# Tuning an antibody Fv against a SET domain methyltransferase

The surface this antibody covers mixes helices and loops, with a hydrophobic patch beside an acidic stretch near the C-terminus. It belongs to a SET domain-containing protein-lysine N-methyltransferase from Burkholderiales. Every structure here is computed, and each swap's effect is inferred from those predictions, not measured.

Target sequence: MKVNKHRILQHLQHEVYCRLGVSQTHGVGVFALRKIPKGINPLVSWLGHRELTFTKEDLKSVPAAVRKQMRLFCYYDSKQMQVPAAGLNTITFGMYVNHSKSPNLALHAPGQFETLRTIQKDEELLMDYDLVFDAEHDFSKD

Starting antibody: VH: QVQLKESGPGILQPSQTLSLTCSFSGFSGFAIFIIQSWIRQPSGKGLEWLAHILKFDQTDYNPSLKSRLKISKDTSNNQVFLKITSVDTADTATYYCVQRALRYWGQGTSVTVSS VL: DIVLTQSPGSLAVSLGQRATISCRASESVTTSGYNYLHWYQQKPGQPPKLLIYRASKRASGIPDRFSGSGSRTDFTLTINPVEADDVATYYCQQNLDLPLTFGAGTKLEIK

The two are predicted to dock like this:
């Protein structure tokens, strides 16, 4: 695979905000590597967000254990499942963001994160799972 | 649209273990971010939150019943389970399976603990 | 635990009139600019149905005669005008702190 070093360097310089770490609330968490401004996506993919759509028929030959993992980490509904083009072995940090009722991060659509306020270095990124992908919930303040 | 359906034993005797199953369908989204909950309501009375389960089997329980409660799930079959040990007549209620900020509710299953 | 105190316990209102139901929380349920206080309607033999979330936002399919207001510890559900279909018990609910808690309910009847 030919890698565009200039594009990767721009990503490394300007778009990497997060690290993994041990969470006080539960297991592995996502933490700020450095100060993160309000209103940005701190988990952007430099290759863009691309998913391929699979039907249940397409997935019949996939091992049951793999399909179980796909239900956790992939967007799906009754008809289809969306699999990241990078494959299942490259699960992003975003899947490790823990739940809180005092969130500092929102998820509006697959891969579309937004910081709700300035996040200080070493602060844990947290989102309200009850607001994720809920078209009836508005992320705006009350 | 998510649809939830509870099933349970209907009638128990004191000291037995209550086992409840919730099956759901019509889900869309990432299952890793779904919070699944159990709530109960004694006849003619208010609502009481019992437990919820999050990703990687993270659980929280109502402290008033914590030692008697066990919530678990089977993501492969879209099922959530609740067990309540050492039941007594105070556990007589309708039990609801709920999802997504208590937005989606099952019809409930009636449980009676007879004296 | 955050205790939610509803008033009144029951309410009889003439058709076309205004019904007002109060919910007071023992601690603030507002943080980071979000109100973690919600309203539900329950008719006999049915599960609760979400009416208002985050104090003031109507759930999908809820008519605009249902409205909510308030913040911190004091919240109000208003039904105006009251219709025959509104006979039910109404609950407030907070999801800021565990355990999640509900008010004791307010029964609305038509006079």
């Amino acid at each position: 695979m030919k890698v565009n070093k200039h594009r990767i360097l721009q990503h490394l310089q300007h778009e990497v905000y997060c690290r993994l770490g041990v969470s006080q609330t539960h297991g592995v968490g996502v933490f700020a590597l450095r100060k993160i401004p309000k209103g940005i996506n701190p988990l952007v993919s430099w290759l863009g967000h691309r998913e391929l759509t699979f039907t249940k028929e397409d997935l019949k030959s996939v091992p049951a254990a793999v399909r179980k993992q796909m239900r956790l980490f992939c967007y799906y509904d009754s008809k289809q499942m969306q699999v990241p083009a990078a494959g299942l072995n490259t699960i992003t940090f975003g899947m490790y963001v823990n739940h809180s009722k005092s969130p500092n991060l929102a998820l509006h659509a697959p891969g579309q994160f937004e910081t709700l306020r300035t996040i200080q270095k070493d602060e844990e990124l947290l989102m309200d799972y009850d607001l994720v992908f809920d078209a009836e919930h508005d992320f705006s303040k009350d | 649209q998510v649809q939830l359906k509870e099933s349970g034993p209907g009638i128990l005797q004191p000291s037995q273990t209550l086992s409840l199953t919730c099956s759901f369908s019509g889900f869309s989204g990432f299952a890793i971010f779904i919070i699944q909950s159990w709530i109960r309501q004694p006849s003619g009375k208010g609502l009481e939150w019992l437990a919820h389960i999050l990703k990687f089997d993270q659980t929280d329980y109502n402290p008033s019943l914590k030692s008697r409660l066990k919530i678990s799930k089977d993501t492969s079959n879209n099922q959530v389970f609740l067990k309540i040990t050492s039941v007594d007549t105070a556990d007589t209620a309708t039990y609801y399976c709920v999802q997504r900020a208590l937005r989606y509710w099952g019809q409930g299953t009636s449980v009676t603990v007879s004296s | 635990d955050i205790v939610l105190t509803q008033s009144p316990g029951s309410l009889a209102v003439s058709l076309g009139q205004r019904a007002t139901i109060s919910c007071r929380a023992s601690e603030s349920v507002t943080t980071s600019g979000y109100n973690y206080l919600h309203w539900y309607q329950q008719k006999p033999g049915q599960p609760p149905k979400l009416l208002i979330y985050r104090a003031s936002k109507r759930a999908s399919g809820i008519p605009d005669r249902f409205s909510g207001s308030g913040s911190r510890t004091d919240f109000t559900l208003t039904i105006n005008p009251v219709e025959a279909d509104d006979v039910a018990t109404y609950y407030c609910q907070q999801n800021l702190d565990l355990p999640l808690t509900f008010g004791a309910g307010t029964k609305l009847e038509i006079k």

H: and L: mark the antibody's heavy and light chains, each numbered sequentially, and residues without a prefix are the target's. Each design modifies the running best, initially the starting antibody.

## 1. H:Gly29, H:Ala101 and L:Leu96

Lysine goes in place of H:Gly29, whose backbone hydrogen-bonds to Tyr76, threonine in place of H:Ala101, whose backbone bonds to Asp130, and isoleucine in place of L:Leu96, which grazes Lys101. Is it true that this design and the running best should bind about equally?

No, it is predicted to bind far worse. H:Lys29 forms a salt bridge with Glu51, but both backbone bonds vanish, and H:Phe30 loses Cys74 and Tyr75. Larger side chains may hold these loops away from their partners.

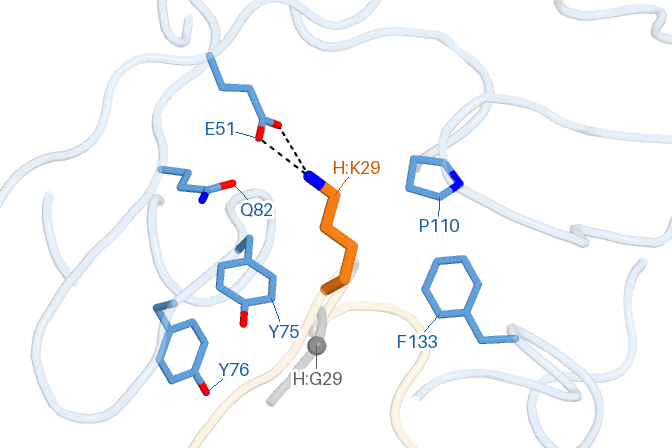
Lysine in place of H:Gly29 near Glu51, Tyr75 and Pro110, with the old side chain gray, the new one orange and target residues blue. Only one of the repeated predictions is pictured each time, with dashes for its possible hydrogen bonds; the text goes by what most predictions agree on, which may be fewer bonds.

## 2. H:Phe27 and H:Gln58

Isoleucine replaces both H:Phe27, which rests on Tyr76, and H:Gln58, which rests on His26. What does this do to affinity?

Predicted affinity falls. Both isoleucines keep those partners, though H:Phe56 loses Phe73. An aromatic ring may suit Tyr76 better, but the contacts explain little.

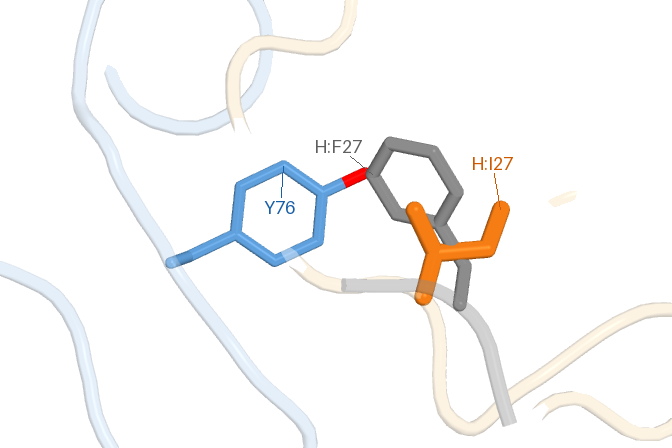
Isoleucine in place of H:Phe27 beside Tyr76.

## 3. H:Phe30 and H:Ala31

Tyrosine goes in place of H:Phe30, which lies against Cys74, Tyr75, Met95 and Pro110, and leucine in place of H:Ala31, which touches Tyr76. Is binding increased, decreased or unchanged?

It is increased in the prediction, and this becomes the running best. H:Tyr30 keeps the old partners and adds Phe73 and Phe133, while H:Leu31 only brushes the target. Fuller aromatic packing is a plausible reason, though the swaps arrive together.

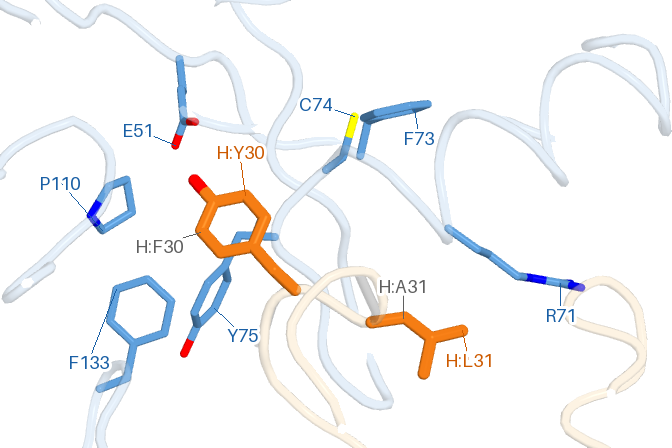
Tyrosine in place of H:Phe30 and leucine in place of H:Ala31, with Arg71, Phe73, Tyr75 and Phe133.

## 4. H:Asp57 and L:Tyr36

Glycine goes in place of H:Asp57, which skims His26, and methionine in place of L:Tyr36, which leans on Lys101 and hydrogen-bonds to its backbone. Would you expect binding to stay about equal?

The design is predicted to bind worse. H:Gly57 has no lasting contact, and L:Met36 leaves Lys101 and merely grazes Asp128. Losing Lys101 altogether may matter, as may a floppier CDR-H2.

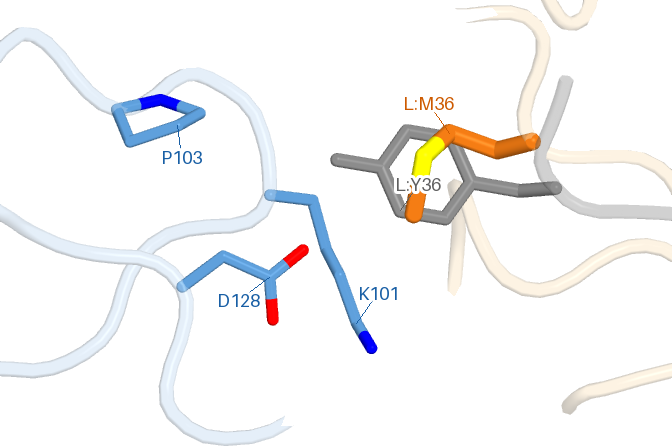
Methionine in place of L:Tyr36 near Lys101 and Asp128.

## 5. H:Leu31, H:Ile35 and L:Tyr36

Arginine goes in place of H:Leu31, which brushes Arg71, Leu72 and Tyr76. Tyrosine replaces H:Ile35, which sits against His99 and Tyr129, and asparagine replaces L:Tyr36, the partner of Lys101. What happens to affinity?

Predicted affinity drops sharply. No reliable bound structure emerges, so there are no contacts to explain why.

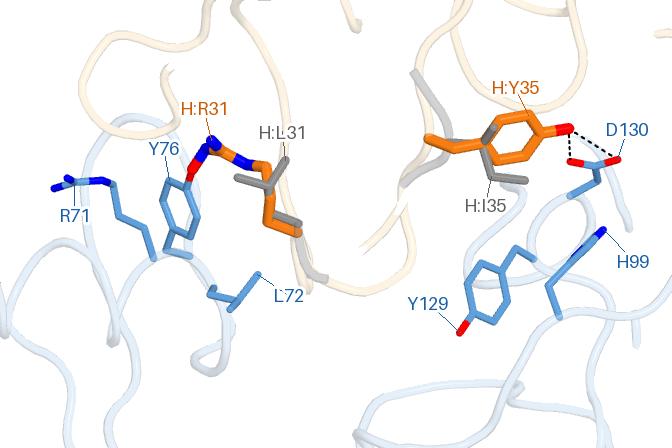
Arginine in place of H:Leu31 and tyrosine in place of H:Ile35, with Arg71, His99 and Tyr129.

## 6. H:Ala101, L:Thr31 and L:Leu100

Glycine goes in place of H:Ala101, which touches and bonds to Asp130. Lysine replaces L:Thr31, which skims Lys101 and Ser102, and asparagine replaces L:Leu100, which has no stable contact. Does binding rise, fall or hold?

Modelled binding rises, and all three swaps carry forward. H:Gly101 keeps the backbone bond, L:Lys31 hydrogen-bonds to Ser102, and L:Asn100 stays clear. The new bond may help, and glycine may ease the fit at Asp130.

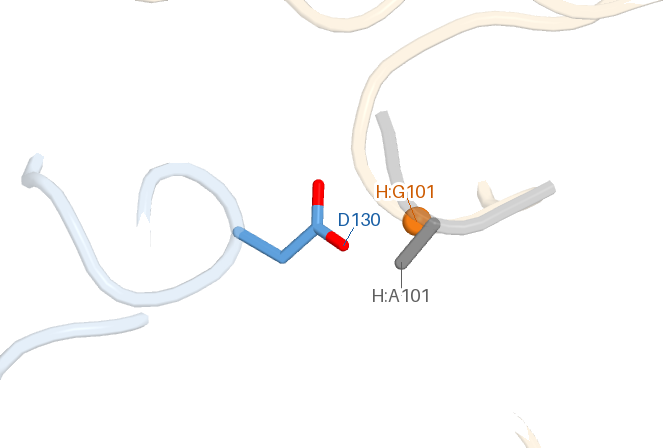
Glycine in place of H:Ala101 beside Asp130.

## 7. H:Ile35, H:Arg103 and L:Tyr34

Tyrosine goes in place of H:Ile35, against His99 and Tyr129, threonine in place of H:Arg103, against Phe139, and histidine in place of L:Tyr34, against Leu131. Is it true that binding stays about the same?

No, it is predicted to be worse. H:Tyr35 adds a hydrogen bond to His99, H:Thr103 touches Ala135, and L:His34 stays on Leu131. However, H:Lys55 stops packing against Tyr129 and H:Gly101 loses its Asp130 bond. The tyrosine may crowd its neighbours, and threonine removes a positive charge near acidic residues.

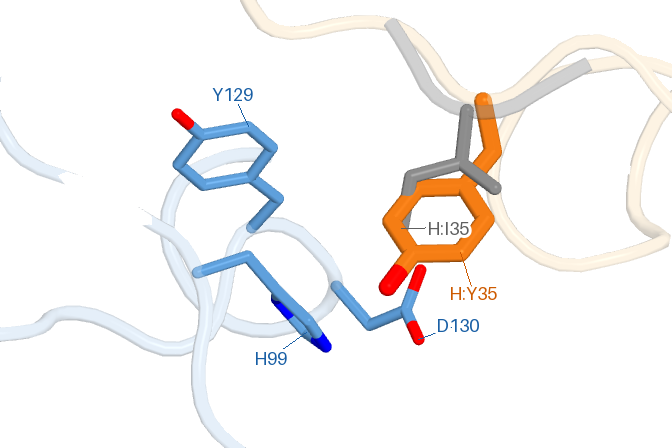
Tyrosine in place of H:Ile35 with His99, Tyr129 and Asp130.

## 8. H:Tyr30 and H:Arg100

Phenylalanine goes in place of H:Tyr30, which fills the hydrophobic patch and, in this model, hydrogen-bonds to Glu51. Leucine replaces H:Arg100, which touches Phe139 and pairs with Asp134. What does this do to affinity?

It lowers the predicted affinity. H:Phe30 loses Glu51 and Phe133, while H:Leu100 meets Phe133 but cannot form a salt bridge. Either the missing hydroxyl or the missing charge could be responsible.

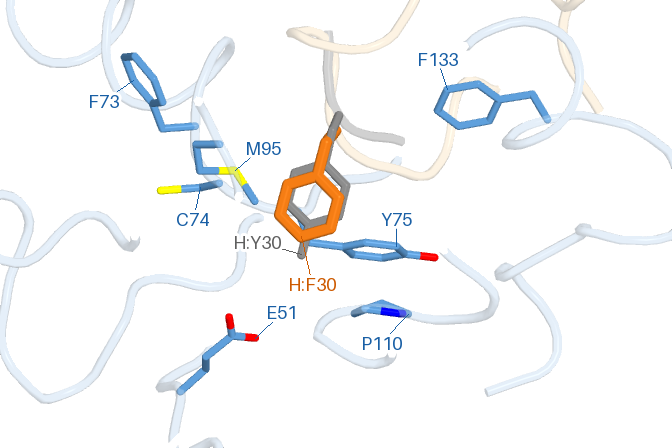
Phenylalanine in place of H:Tyr30 with Glu51, Phe73, Met95 and Phe133.

## 9. H:Leu102, L:Tyr34 and L:Asp97

Histidine goes in place of L:Tyr34, which rests on Leu131. Tyrosine replaces H:Leu102 and glutamate replaces L:Asp97, neither of which holds a contact. Is binding increased, decreased or unchanged?

Computed binding is increased, giving a new running best. L:His34 lies against Phe139 and hydrogen-bonds to Asp142, while the other two stay off the target. The histidine may steady the target's tail, or the others may help indirectly by shaping their loops.

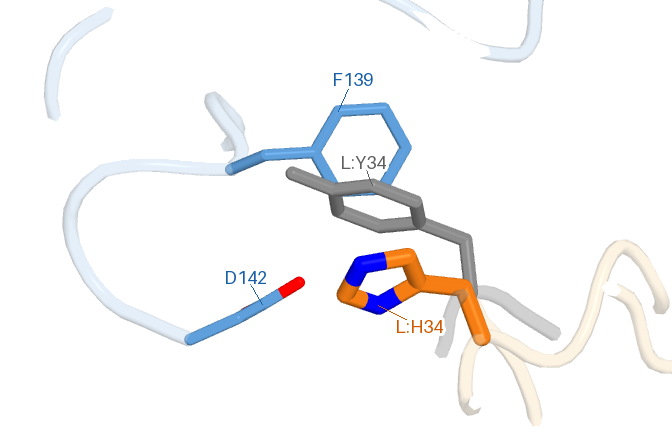
Histidine in place of L:Tyr34 with Phe139 and Asp142, the old binder laid onto the new pose.

## 10. H:Leu31 and L:His34

Methionine goes in place of H:Leu31, which skims Arg71, Leu72 and Tyr76, and tyrosine in place of L:His34, the partner of Phe139 and Asp142. Should the two designs bind about equally?

Yes, their predicted binding is similar, so the running best stays. H:Met31 settles on Tyr76, and L:Tyr34 turns to Pro103 and Leu131. Histidine's bond to Asp142 therefore looks dispensable.

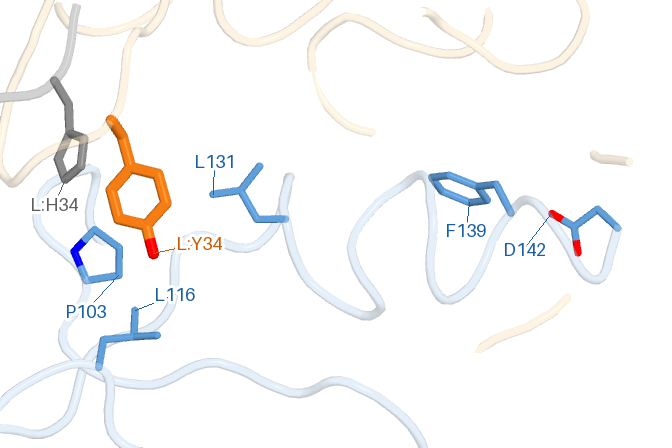
Tyrosine in place of L:His34 with Pro103, Leu131, Phe139 and Asp142.

## 11. H:Phe27, H:Phe33 and L:Tyr53

Methionine goes in place of H:Phe27, on Tyr76. Asparagine replaces H:Phe33, which nestles among Met95, Leu107, Met127, Tyr129 and Val132. Glycine replaces framework residue L:Tyr53, which touches His137 and bonds to the Glu136 backbone. How does affinity respond?

It falls steeply in the prediction. H:Met27 keeps Tyr76, but H:Asn33 scarcely reaches the pocket, L:Gly53 holds nothing, and H:Lys55 loses its bonds to Val97 and Tyr129. A small polar residue in a greasy pocket is a likely contributor.

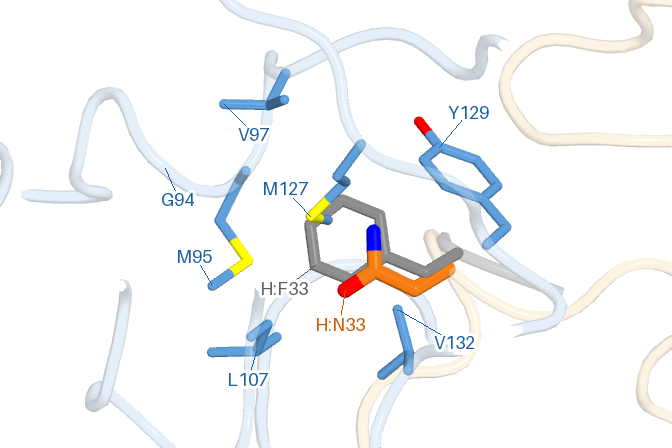
Asparagine in place of H:Phe33 among Met95, Leu107, Met127, Tyr129 and Val132.

## 12. H:Ser28, H:Leu54 and L:Tyr53

Aspartate goes in place of H:Ser28, against Asp77, proline in place of H:Leu54, against His99 and Tyr129, and tryptophan in place of L:Tyr53, against Glu136 and His137. Does binding rise, fall or hold?

Modelled binding falls a long way. H:Asp28 and H:Pro54 keep the same neighbours, while L:Trp53 shifts to Asp134 and loses the Glu136 bond. Repulsion from Asp77, proline strain in CDR-H2 and that lost bond could each contribute.

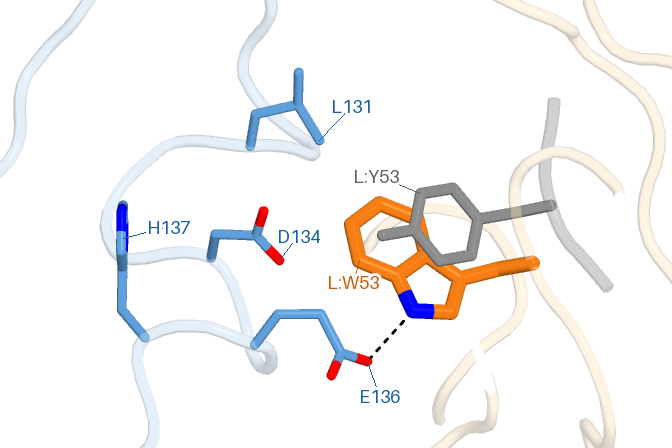
Tryptophan in place of L:Tyr53 near Asp134, Glu136 and His137.

## 13. L:His34 and L:Arg54

Tyrosine goes in place of L:His34, on Phe139 and Asp142. Histidine replaces L:Arg54, which bonds to the His137 backbone, touches Phe139 and forms a salt bridge with Asp142. Is it true that binding remains about equal?

Yes, according to the prediction, and the running best is retained. L:Tyr34 touches Phe139 and bonds to the Asp138 backbone, while L:His54 only grazes Leu131. The tail may be flexible enough to trade one set of contacts for another.

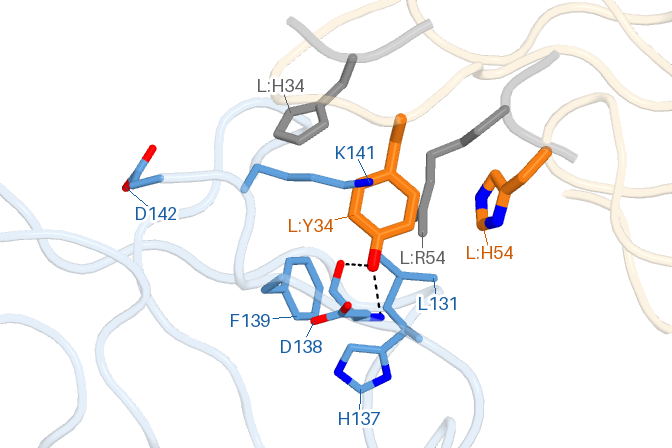
Tyrosine in place of L:His34 and histidine in place of L:Arg54, with Leu131, Asp138, Phe139 and Asp142.

## 14. L:Tyr36 and L:Ser60

Isoleucine goes in place of L:Tyr36, which bonds to Lys101 and touches Phe139, and arginine in place of L:Ser60, which has no regular partner. What does this do to affinity?

Predicted affinity holds steady, and neither swap is kept. L:Ile36 still touches Lys101 without the hydrogen bond, and L:Arg60 forms a salt bridge with Glu136. The gain may offset the loss.

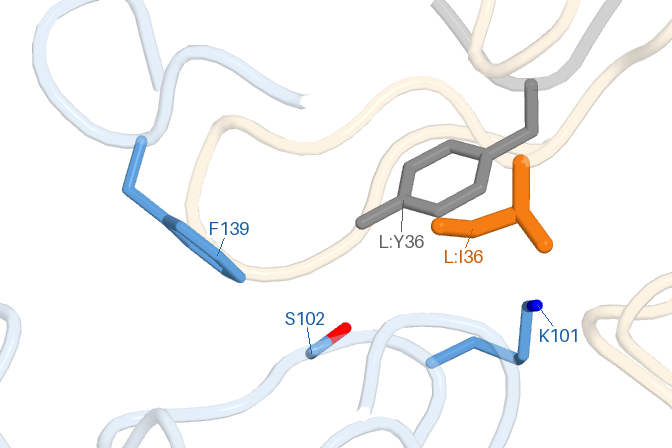
Isoleucine in place of L:Tyr36 with Lys101, Ser102 and Phe139.

## 15. H:Tyr30, H:Ile32 and H:Ile35

Isoleucine goes in place of H:Tyr30, in the hydrophobic patch. Methionine replaces H:Ile32, which meets Leu72, Phe73 and Met95, and serine replaces H:Ile35, against His99 and Tyr129. Is binding increased, decreased or unchanged?

Computed binding is greatly decreased. H:Ile30 retains only Phe73 and Tyr75, H:Met32 loses Met95, and H:Ser35 just brushes Asp130. Together they probably leave too much hydrophobic surface uncovered.

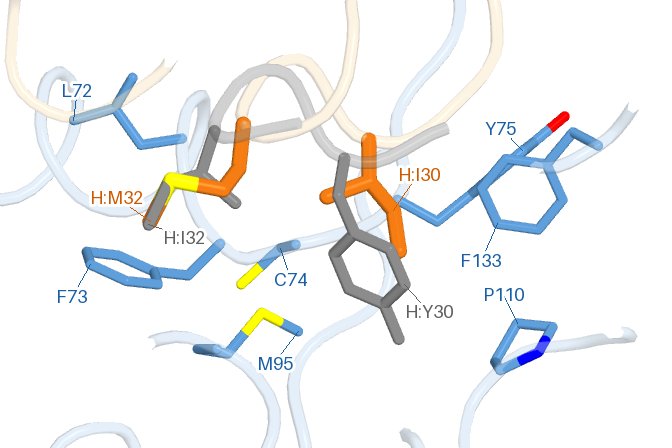
Isoleucine in place of H:Tyr30 and methionine in place of H:Ile32, with Leu72, Phe73, Tyr75 and Met95.

## 16. H:Tyr30, H:Arg100 and L:Tyr36

Phenylalanine replaces both H:Tyr30, in the hydrophobic patch, and H:Arg100, which here only skims Asp130 and Val132. Tryptophan goes in place of L:Tyr36, on Lys101 and Phe139. Would you expect about equal binding?

The design is predicted to bind worse. H:Phe30 keeps the tyrosine's packing, H:Phe100 reaches His137, and L:Trp36 spreads onto Asp128, Asp130 and Leu131. Yet hydrogen bonds to Val97, Lys101, Tyr129 and Asp130 disappear, suggesting that the added bulk disturbs the polar contacts.

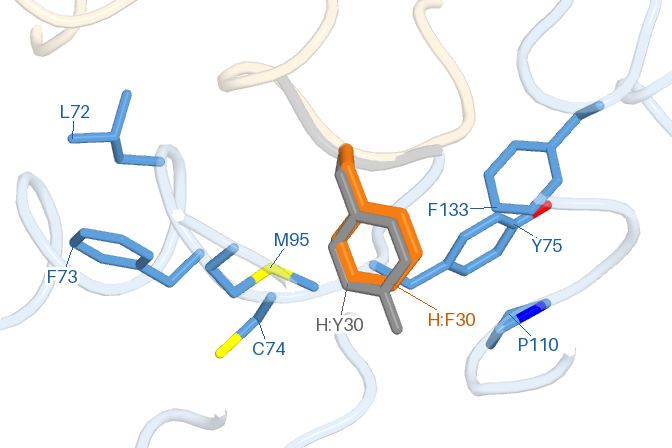
Phenylalanine in place of H:Tyr30 with Phe73, Tyr75, Met95 and Phe133.

## What this target wants

Design 9 is the overall best, with a confidently modelled interface and far better predicted binding than the start. It carries the swaps from designs 3, 6 and 9.

Final antibody: VH: QVQLKESGPGILQPSQTLSLTCSFSGFSGYLIFIIQSWIRQPSGKGLEWLAHILKFDQTDYNPSLKSRLKISKDTSNNQVFLKITSVDTADTATYYCVQRGYRYWGQGTSVTVSS VL: DIVLTQSPGSLAVSLGQRATISCRASESVTKSGHNYLHWYQQKPGQPPKLLIYRASKRASGIPDRFSGSGSRTDFTLTINPVEADDVATYYCQQNLELPNTFGAGTKLEIK

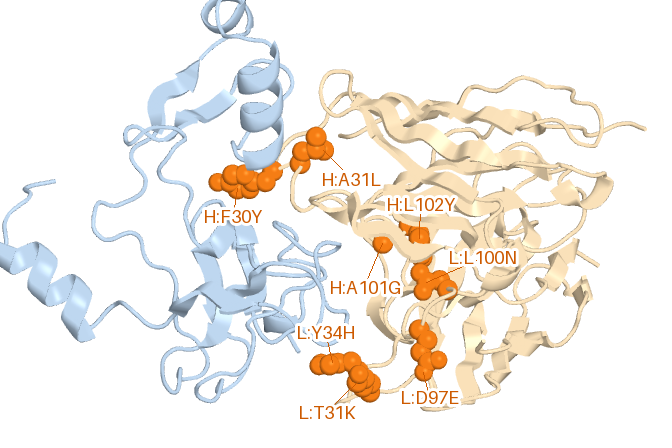
The final complex, with the target pale blue, the binder pale orange and side chains that differ from the start as orange spheres.

The predictions favor a hydrophobic CDR-H1: tyrosine at H:30 across Phe73, Met95 and Phe133, phenylalanine at H:33 in the pocket by Leu107, phenylalanine at H:27 on Tyr76, and isoleucines at H:32 and H:35. Glycines at H:29 and H:101 suit close backbone bonds to Tyr76 and Asp130, while H:Lys55 bonds to Tyr96, Val97 and Tyr129.

Around this core they favor arginines in CDR-H3 near Asp134, lysine at L:31 reaching Ser102, and tyrosine at L:53 bonding to Glu136. L:36 seems to need contact with Lys101, whereas L:34 accepts histidine or tyrosine and the L:Arg54 salt bridge appears replaceable.

They argue against shrinking the core residues or making them polar, adding bulk at H:29, H:35 or H:101, and placing an acid beside Asp77 or proline at H:54. Because every design combines swaps, these preferences remain inferences about individual positions.